Target, a protein from Pentapetalae annotated as angiotensin-converting enzyme 2: MSADKSHASAAAYIHTVQHLIEECILLNMSKQECMEALSRQAHIQPLITSTVWNELEKENREFFDGYMKSLKARASRGGGGAGEGGSGSDSSSQ

Starting design, a minibinder of 65 residues: LNLQLLPNMSPEDRRNFEEGMDKIEEGGMDTREIIEFLEKLKEPMSPAMKEFIQDFILALEVLLQ

Predicted structure:
């Protein structure tokens, strides 16, 4: 009967999602960005992505804590565009 | 196993599915809780949606193992 075949298909599917999440992490993507990208590009239901992400996080707590702090720090500091140059000094005299 | 293609849904099944996904996201459910919720969610749905959700459940069950 086909129960073993279906389980093997599901296992291959989950391994694929795990690899895609790892690729998203290499690109410095948040959990939400990863969910949206995998849904758009690979037609993976966001719930699958979020659940696999949560399980990876449980297994690698220290890595993900640092990663999440790194993403928050980048978002807070790196919000400016690349602009060269151009600060005028203004001095006001009394 | 075809989790990539969402079946055609009746308006009622679409509403129920979308509401269910929202509740799962709001609720902070663990994987086992999500599986139990999906078992209940699929019960009134069309055969195509039942099969889709069962494949979803199977994937989550693999993840638990």
């Amino acid at each position: 009967m086909s129960a073993d075949k279906s389980h093997a298909s599901a296992a291959a599917y989950i391994h694929t999602v795990q690899h895609l999440i790892e690729e998203c992490i290499l690109l410095n993507m948040s959990k939400q960005e990863c969910m949206e990208a995998l849904s758009r590009q690979a037609h993976i239901q966001p719930l699958i992505t979020s659940t696999v992400w949560n399980e990876l996080e449980k297994e690698n707590r220290e890595f993900f804590d640092g990663y999440m702090k790194s993403l928050k720090a980048r978002a807070s500091r790196g919000g400016g565009g690349a602009g060269e140059g151009g600060s005028g000094s203004d001095s006001s005299s009394q | 196993l075809n989790l990539q293609l969402l079946p055609n849904m009746s308006p009622e099944d679409r509403r129920n599915f979308e509401e269910g996904m929202d509740k799962i996201e709001e609720g902070g459910m663990d994987t086992r809780e999500i599986i139990e919720f999906l078992e209940k969610l699929k019960e009134p749905m069309s055969p195509a949606m039942k099969e889709f959700i069962q494949d979803f459940i199977l994937a989550l069950e693999v993840l638990l193992q």

The site consists of two helical stretches of the target and a loop. The first stretch presents Ser6, His7, Ser9, Ala10, Ala11, Tyr13 and Ile14, the loop presents Ala42, His43 and Gln45, and the second stretch presents Leu47, Ile48, Thr51, Val52 and Glu55. Much of this surface is nonpolar.

The binder's third helix spans both stretches, making contact through Phe52, Phe56, Leu58, Ala59, Leu60, Val62 and Leu63. Its first two helices place Met21, Ile24 and Ile34 against target Leu47, and Thr31 against target Thr51 and Glu55. Its N-terminal loop lies beside target Tyr13 and His43.

All structures and binding effects described here, however plausible, are computed predictions and have not been measured. Each variant is built from and compared with the reference, meaning the best design so far, which is initially the starting design.

## Variant 1: L60R+L63H

L60R+L63H merits attention because it is predicted to impair binding severely. In the reference, these third-helix leucines cover adjoining parts of the target, with Leu60 on Ile48 and Thr51, and Leu63 on Thr51, Val52 and Glu55. The variant cannot be placed reliably on the target, so its new contacts are unknown. A charged arginine and a polar histidine probably suit this largely nonpolar patch poorly, although the pair does not reveal each mutation's share of the loss.

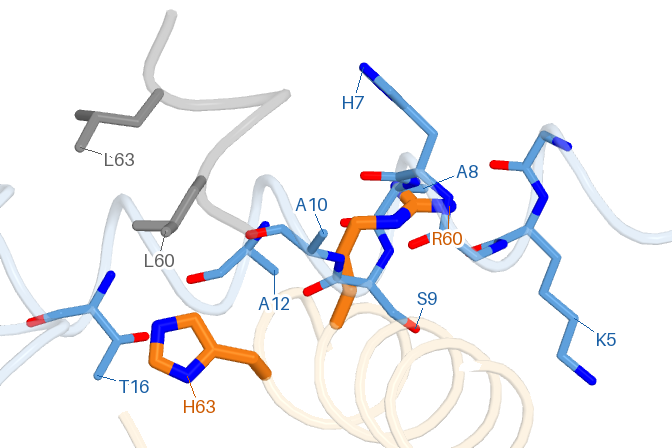
L60R+L63H overlaid on the reference pose, with old side chains in gray, new ones in orange and target residues, including Ser6, His7, Ser9 and Ala10, in blue. In every panel, a dashed line is a polar contact in that particular model; the description keeps to bonds found in a majority of the models.

## Variant 2: L58H

Predicted affinity for the L58H variant drops sharply. Binder Leu58, on the third helix, rests against target Ser6 and Ala10, whereas the histidine variant has no well-defined binding mode. Such small target residues offer a shallow surface that leucine can cover without needing hydrogen-bond partners. A rigid, polar imidazole ring is likely a poorer match.

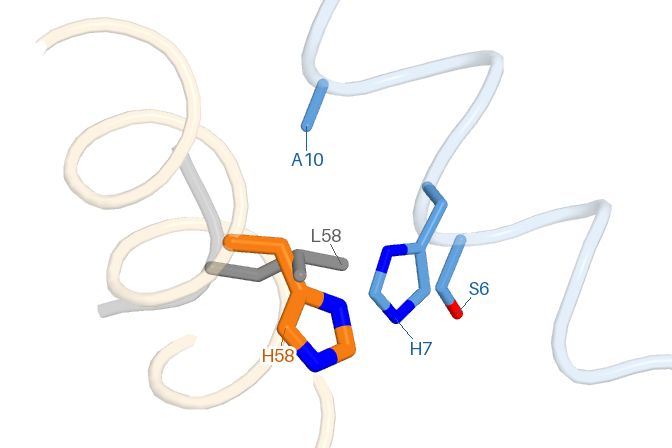
L58H beside target Ser6, His7 and Ala10.

## Variant 3: F56Y

F56Y registers as a regression from the reference in predicted binding. Binder Phe56, also on the third helix, sits against target Gln45, Leu47 and Ile48. With tyrosine, the arrangement of the complex becomes uncertain. Because the mutation adds only a hydroxyl group, the result suggests that this spot lacks either the room for it or a suitable hydrogen-bond partner.

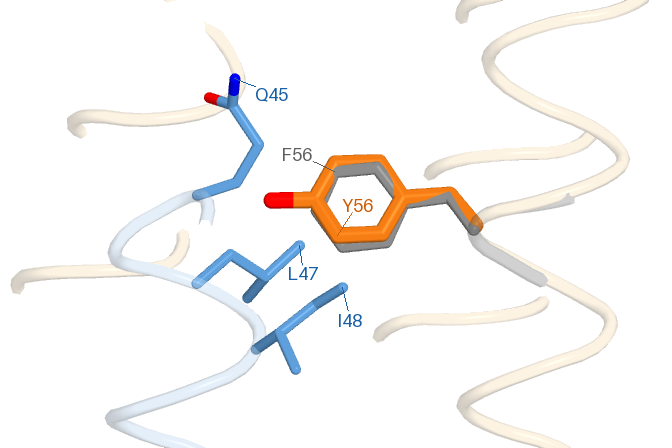
F56Y with target Gln45, Leu47 and Ile48.

## Variant 4: L63Q

The binder bearing L63Q is expected to hold the target far less well than the reference. The mutation replaces the leucine that meets target Thr51, Val52 and Glu55, and no dependable contacts can be assigned to the glutamine. The two side chains are similar in size, which points to polarity as the likely problem. A change at binder position 63 is thus enough for a large predicted loss even with Leu60 intact.

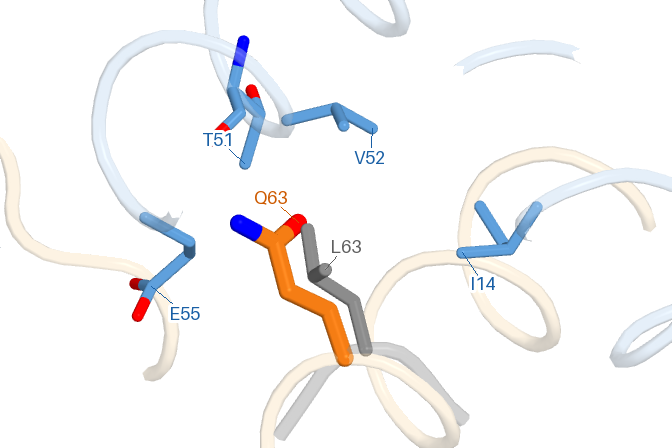
L63Q overlaid on the reference pose, with target Ile14, Thr51, Val52 and Glu55.

## Variant 5: E25L

Built from the reference, the E25L variant is computed to be neither appreciably stronger nor weaker as a binder. Glu25, on the binder's first helix, only grazes target Met35, while leucine packs against Met35 and Pro46. This added nonpolar contact brings no evident benefit, perhaps because it lies at the rim of the site. The mutation is not retained.

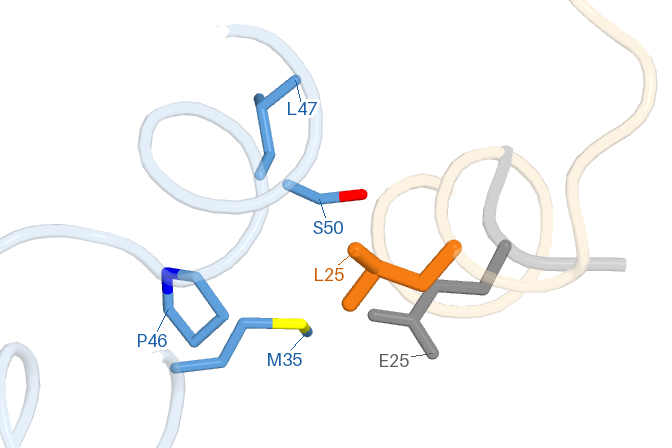
E25L near target Met35, Pro46, Leu47 and Ser50.

## Variant 6: F17M

For F17M, predicted affinity is heavily compromised. Binder Phe17, on the first helix, makes only marginal contact with target Gln45, yet the methionine variant yields no trustworthy model of the complex. So faint a contact does not explain the loss. One possibility is that the aromatic ring supports the binder's own fold.

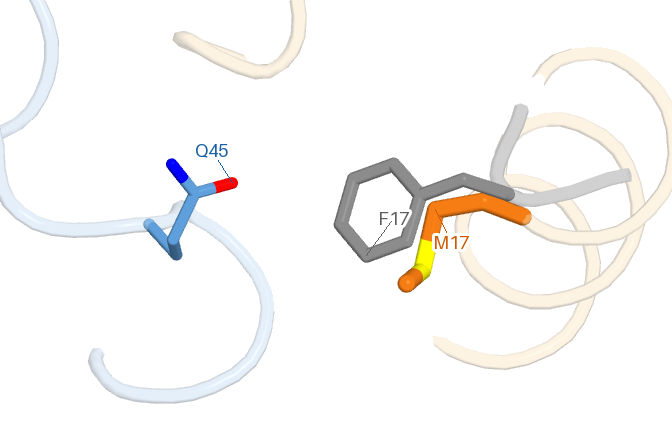
F17M overlaid on the reference pose, with target Gln45.

## Variant 7: F17W

F17W merits attention because it is predicted to improve binding. Tryptophan brushes target Gln45 as lightly as phenylalanine does, so direct contact again offers no explanation. Together with F17M, the result suggests that binder position 17 favors a large aromatic side chain, possibly for packing within the binder. F17W is carried forward into the reference.

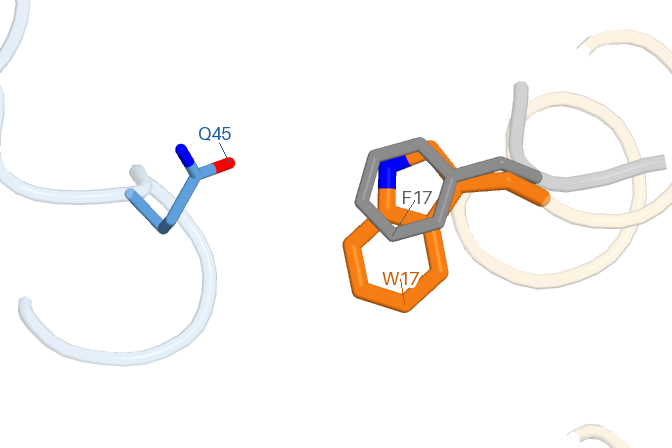
F17W beside target Gln45.

## Variant 8: L60Y

Modelled affinity for the L60Y variant falls steeply. Binder Leu60 lies against target Ile48 and Thr51 in the middle of the site, and the tyrosine variant has no reliable bound orientation. A long, rigid ring with a polar tip may not fit between the helices here. This reading agrees with L60R+L63H, which also puts a longer, more polar residue at this position.

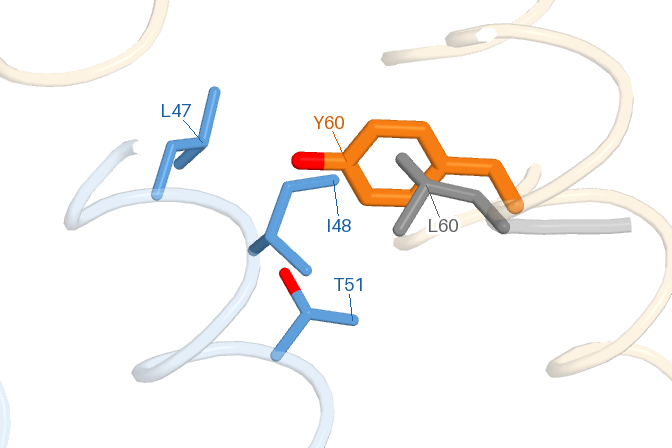
L60Y with target Leu47, Ile48 and Thr51.

## Variant 9: L6F

L6F registers as a large regression from the reference in computed binding. Leu6, in the binder's N-terminal loop, scarcely reaches target Gln45, and the placement of the phenylalanine variant is uncertain. The contacts leave the size of the effect unexplained, though a bulkier side chain could disturb the loop, whose Leu1, Leu3 and Gln4 meet the target directly.

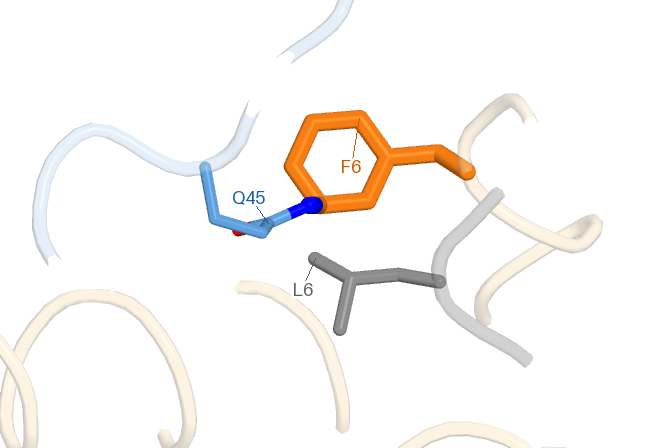
L6F beside target Gln45.

## Variant 10: T31Y

The binder bearing T31Y is predicted to attach much more weakly than the reference. Thr31, on the binder's second helix, both packs against target Thr51 and forms a hydrogen bond with target Glu55. Neither interaction can be established for the variant, whose bound geometry is unresolved. Tyrosine also has a hydroxyl group, but holds it much farther from the backbone, so it probably cannot reproduce threonine's compact fit.

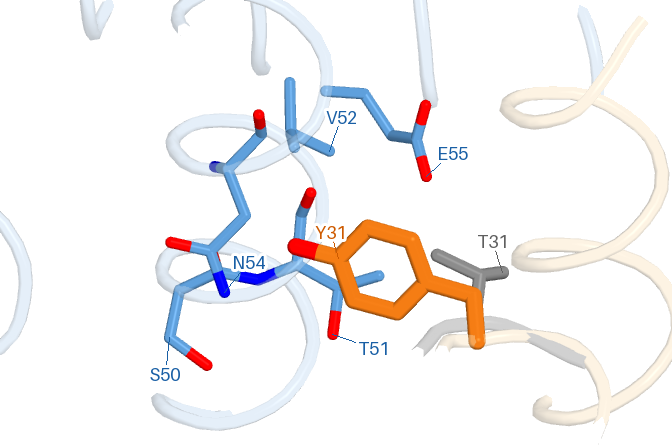
T31Y overlaid on the reference pose, with target Ser50, Thr51, Val52, Asn54 and Glu55.

## Variant 11: Q4F+A59I

Built from the reference, the Q4F+A59I variant is predicted to be the weaker binder. In the binder's N-terminal loop, Gln4 rests on target His43, whereas Phe4 lies against target Tyr13. On the third helix, Ala59 touches target Ile14, and Ile59 extends this contact to Ala10, Tyr13 and Ile48. Broader contact therefore does not guarantee a better design. Isoleucine may crowd the interface, or the loop may suffer from leaving His43, but neither mutation is examined alone.

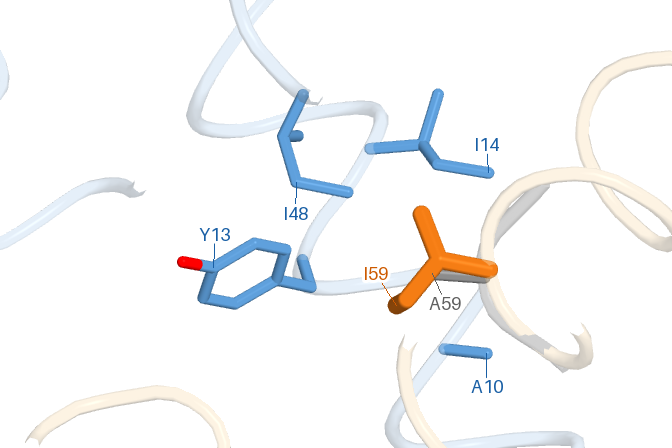
A59I among target Ala10, Tyr13, Ile14 and Ile48.

## Variant 12: E26R

For E26R, predicted affinity is essentially unaltered. Neither glutamate nor arginine at this position on the binder's first helix keeps a persistent contact with the target, which is probably why the charge reversal is tolerated. The reference remains the starting design with F17W.

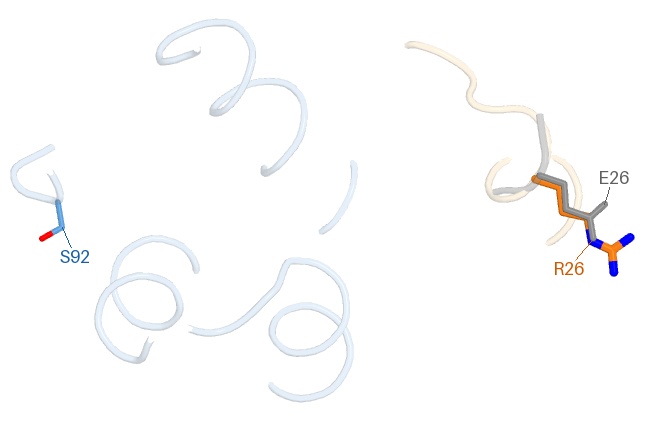
E26R shown with target Ser92.

## Variant 13: L6P+G27K

L6P+G27K is of interest because it is expected to improve binding. Binder Leu6 has a glancing contact with target Gln45, while Pro6 has no lasting target contact, and neither does Gly27 or Lys27 on the first helix. The interface changes elsewhere in the binder's N-terminal loop. Leu1 gains a backbone hydrogen bond with target Ser9, Leu3 gains packing against target Ile48, and Gln4 trades packing against target His43 for a hydrogen bond to that residue's backbone.

Proline may restrict the loop to a favorable shape, and lysine may stabilize the helix better than glycine, but their contributions cannot be separated. Both mutations join F17W in the reference.

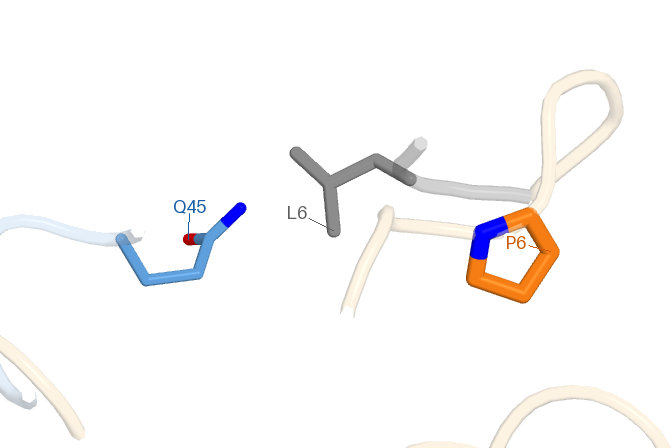
L6P shown with target Gln45.

## Variant 14: F56W

Computed affinity for the F56W variant declines greatly. Tryptophan meets target Gln45, Leu47 and Ile48, just as phenylalanine does, but the surrounding packing changes. Binder Ile34 loses target Leu47, binder Phe52 loses target Gln45, and binder Leu60 loses target Thr51, while binder Val62 gains contact with target His7. The larger indole ring appears to wedge its neighbors away from the target.

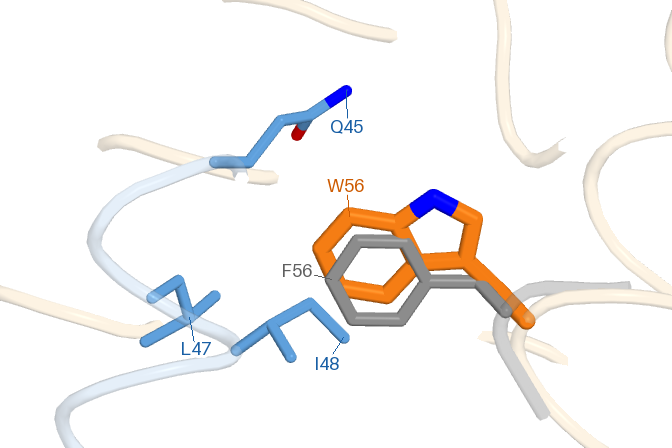
F56W with target Gln45, Leu47 and Ile48.

## Variant 15: F56M

F56M registers as an improvement on the reference in predicted binding. Methionine keeps the contacts with target Gln45, Leu47 and Ile48, without the neighboring losses seen with tryptophan. Since the partners are unchanged, the gain presumably comes from fit, as a slim, flexible, nonpolar chain can adapt to a space that rings fill awkwardly. The losses with the larger tyrosine and tryptophan support this view. F56M is carried forward.

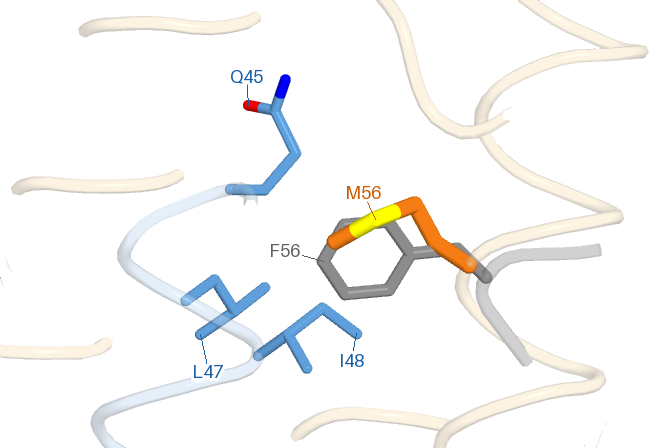
F56M with target Gln45, Leu47 and Ile48.

## Variant 16: L1P+I24E

The binder bearing L1P+I24E is predicted to hold the target far more weakly than the reference. At the binder's N-terminus, Leu1 contacts target Ala10 and Tyr13, and proline keeps these while adding Ser9. On the first helix, Ile24 packs against target Leu47, which glutamate hardly reaches. Binder Gln4 also reverts from hydrogen bonding to packing at target His43, and binder Ile34 gains contact with target Thr51.

Replacing nonpolar cover on Leu47 with a charge is a plausible cause, but an effect of proline on the loop cannot be excluded. Neither mutation is retained.

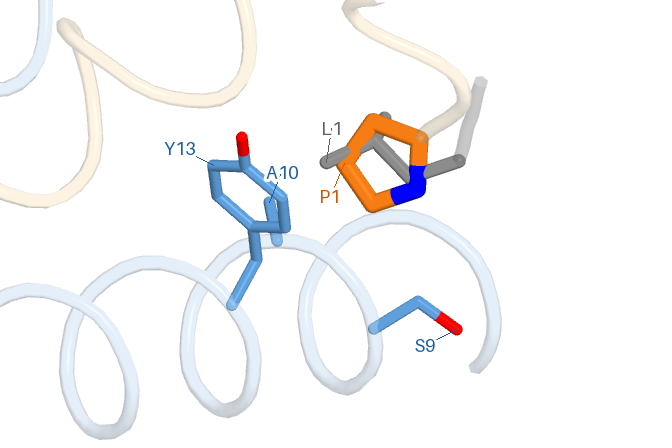
L1P beside target Ser9, Ala10 and Tyr13.

## The best design and the preferences of the site

The best design overall is variant 15, which carries L6P+F17W+G27K+F56M and is predicted to bind far better than the starting design, with a confidently modelled interface.

Its sequence: LNLQLPPNMSPEDRRNWEEGMDKIEEKGMDTREIIEFLEKLKEPMSPAMKEFIQDMILALEVLLQ

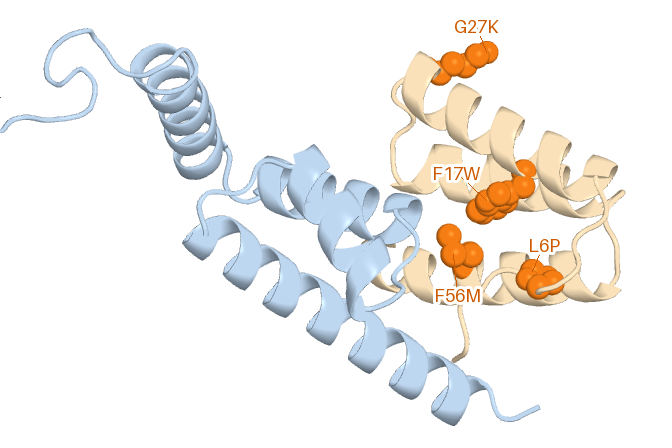
The whole final complex, with the target in pale blue, the binder in pale orange and the side chains of L6P+F17W+G27K+F56M as orange spheres.

The predictions favor a binder whose third helix lays nonpolar side chains of moderate size across both helical stretches of the target. Methionine is the best residue examined at position 56, facing target Gln45, Leu47 and Ile48. Leucine is favored at position 58 for target Ser6 and Ala10, and at positions 60 and 63 for the patch around target Thr51. Binder Ala59 and Val62 cover target Ile14, and binder Phe52 meets target Gln45.

Around this core, the best design surrounds target Leu47 with nonpolar Met21, Ile24 and Ile34, and keeps a compact hydrogen-bond donor, Thr31, beside target Glu55. Its N-terminal loop sets Leu1 and Leu3 on target Tyr13 and bonds Gln4 to the backbone of target His43. Positions with little direct contact also matter, with tryptophan favored at binder position 17, and Pro6 and Lys27 favored as a pair.

The predictions argue against polar replacements for the third-helix leucines, larger rings at binder position 56, tyrosine at 31 or 60, phenylalanine at 6 and methionine at 17. Q4F+A59I and L1P+I24E are disfavored as combinations. Extra nonpolar contact at position 25 and charge reversal at position 26 make little difference to predicted affinity, so the priority is a close, uncrowded nonpolar fit at the center of the site.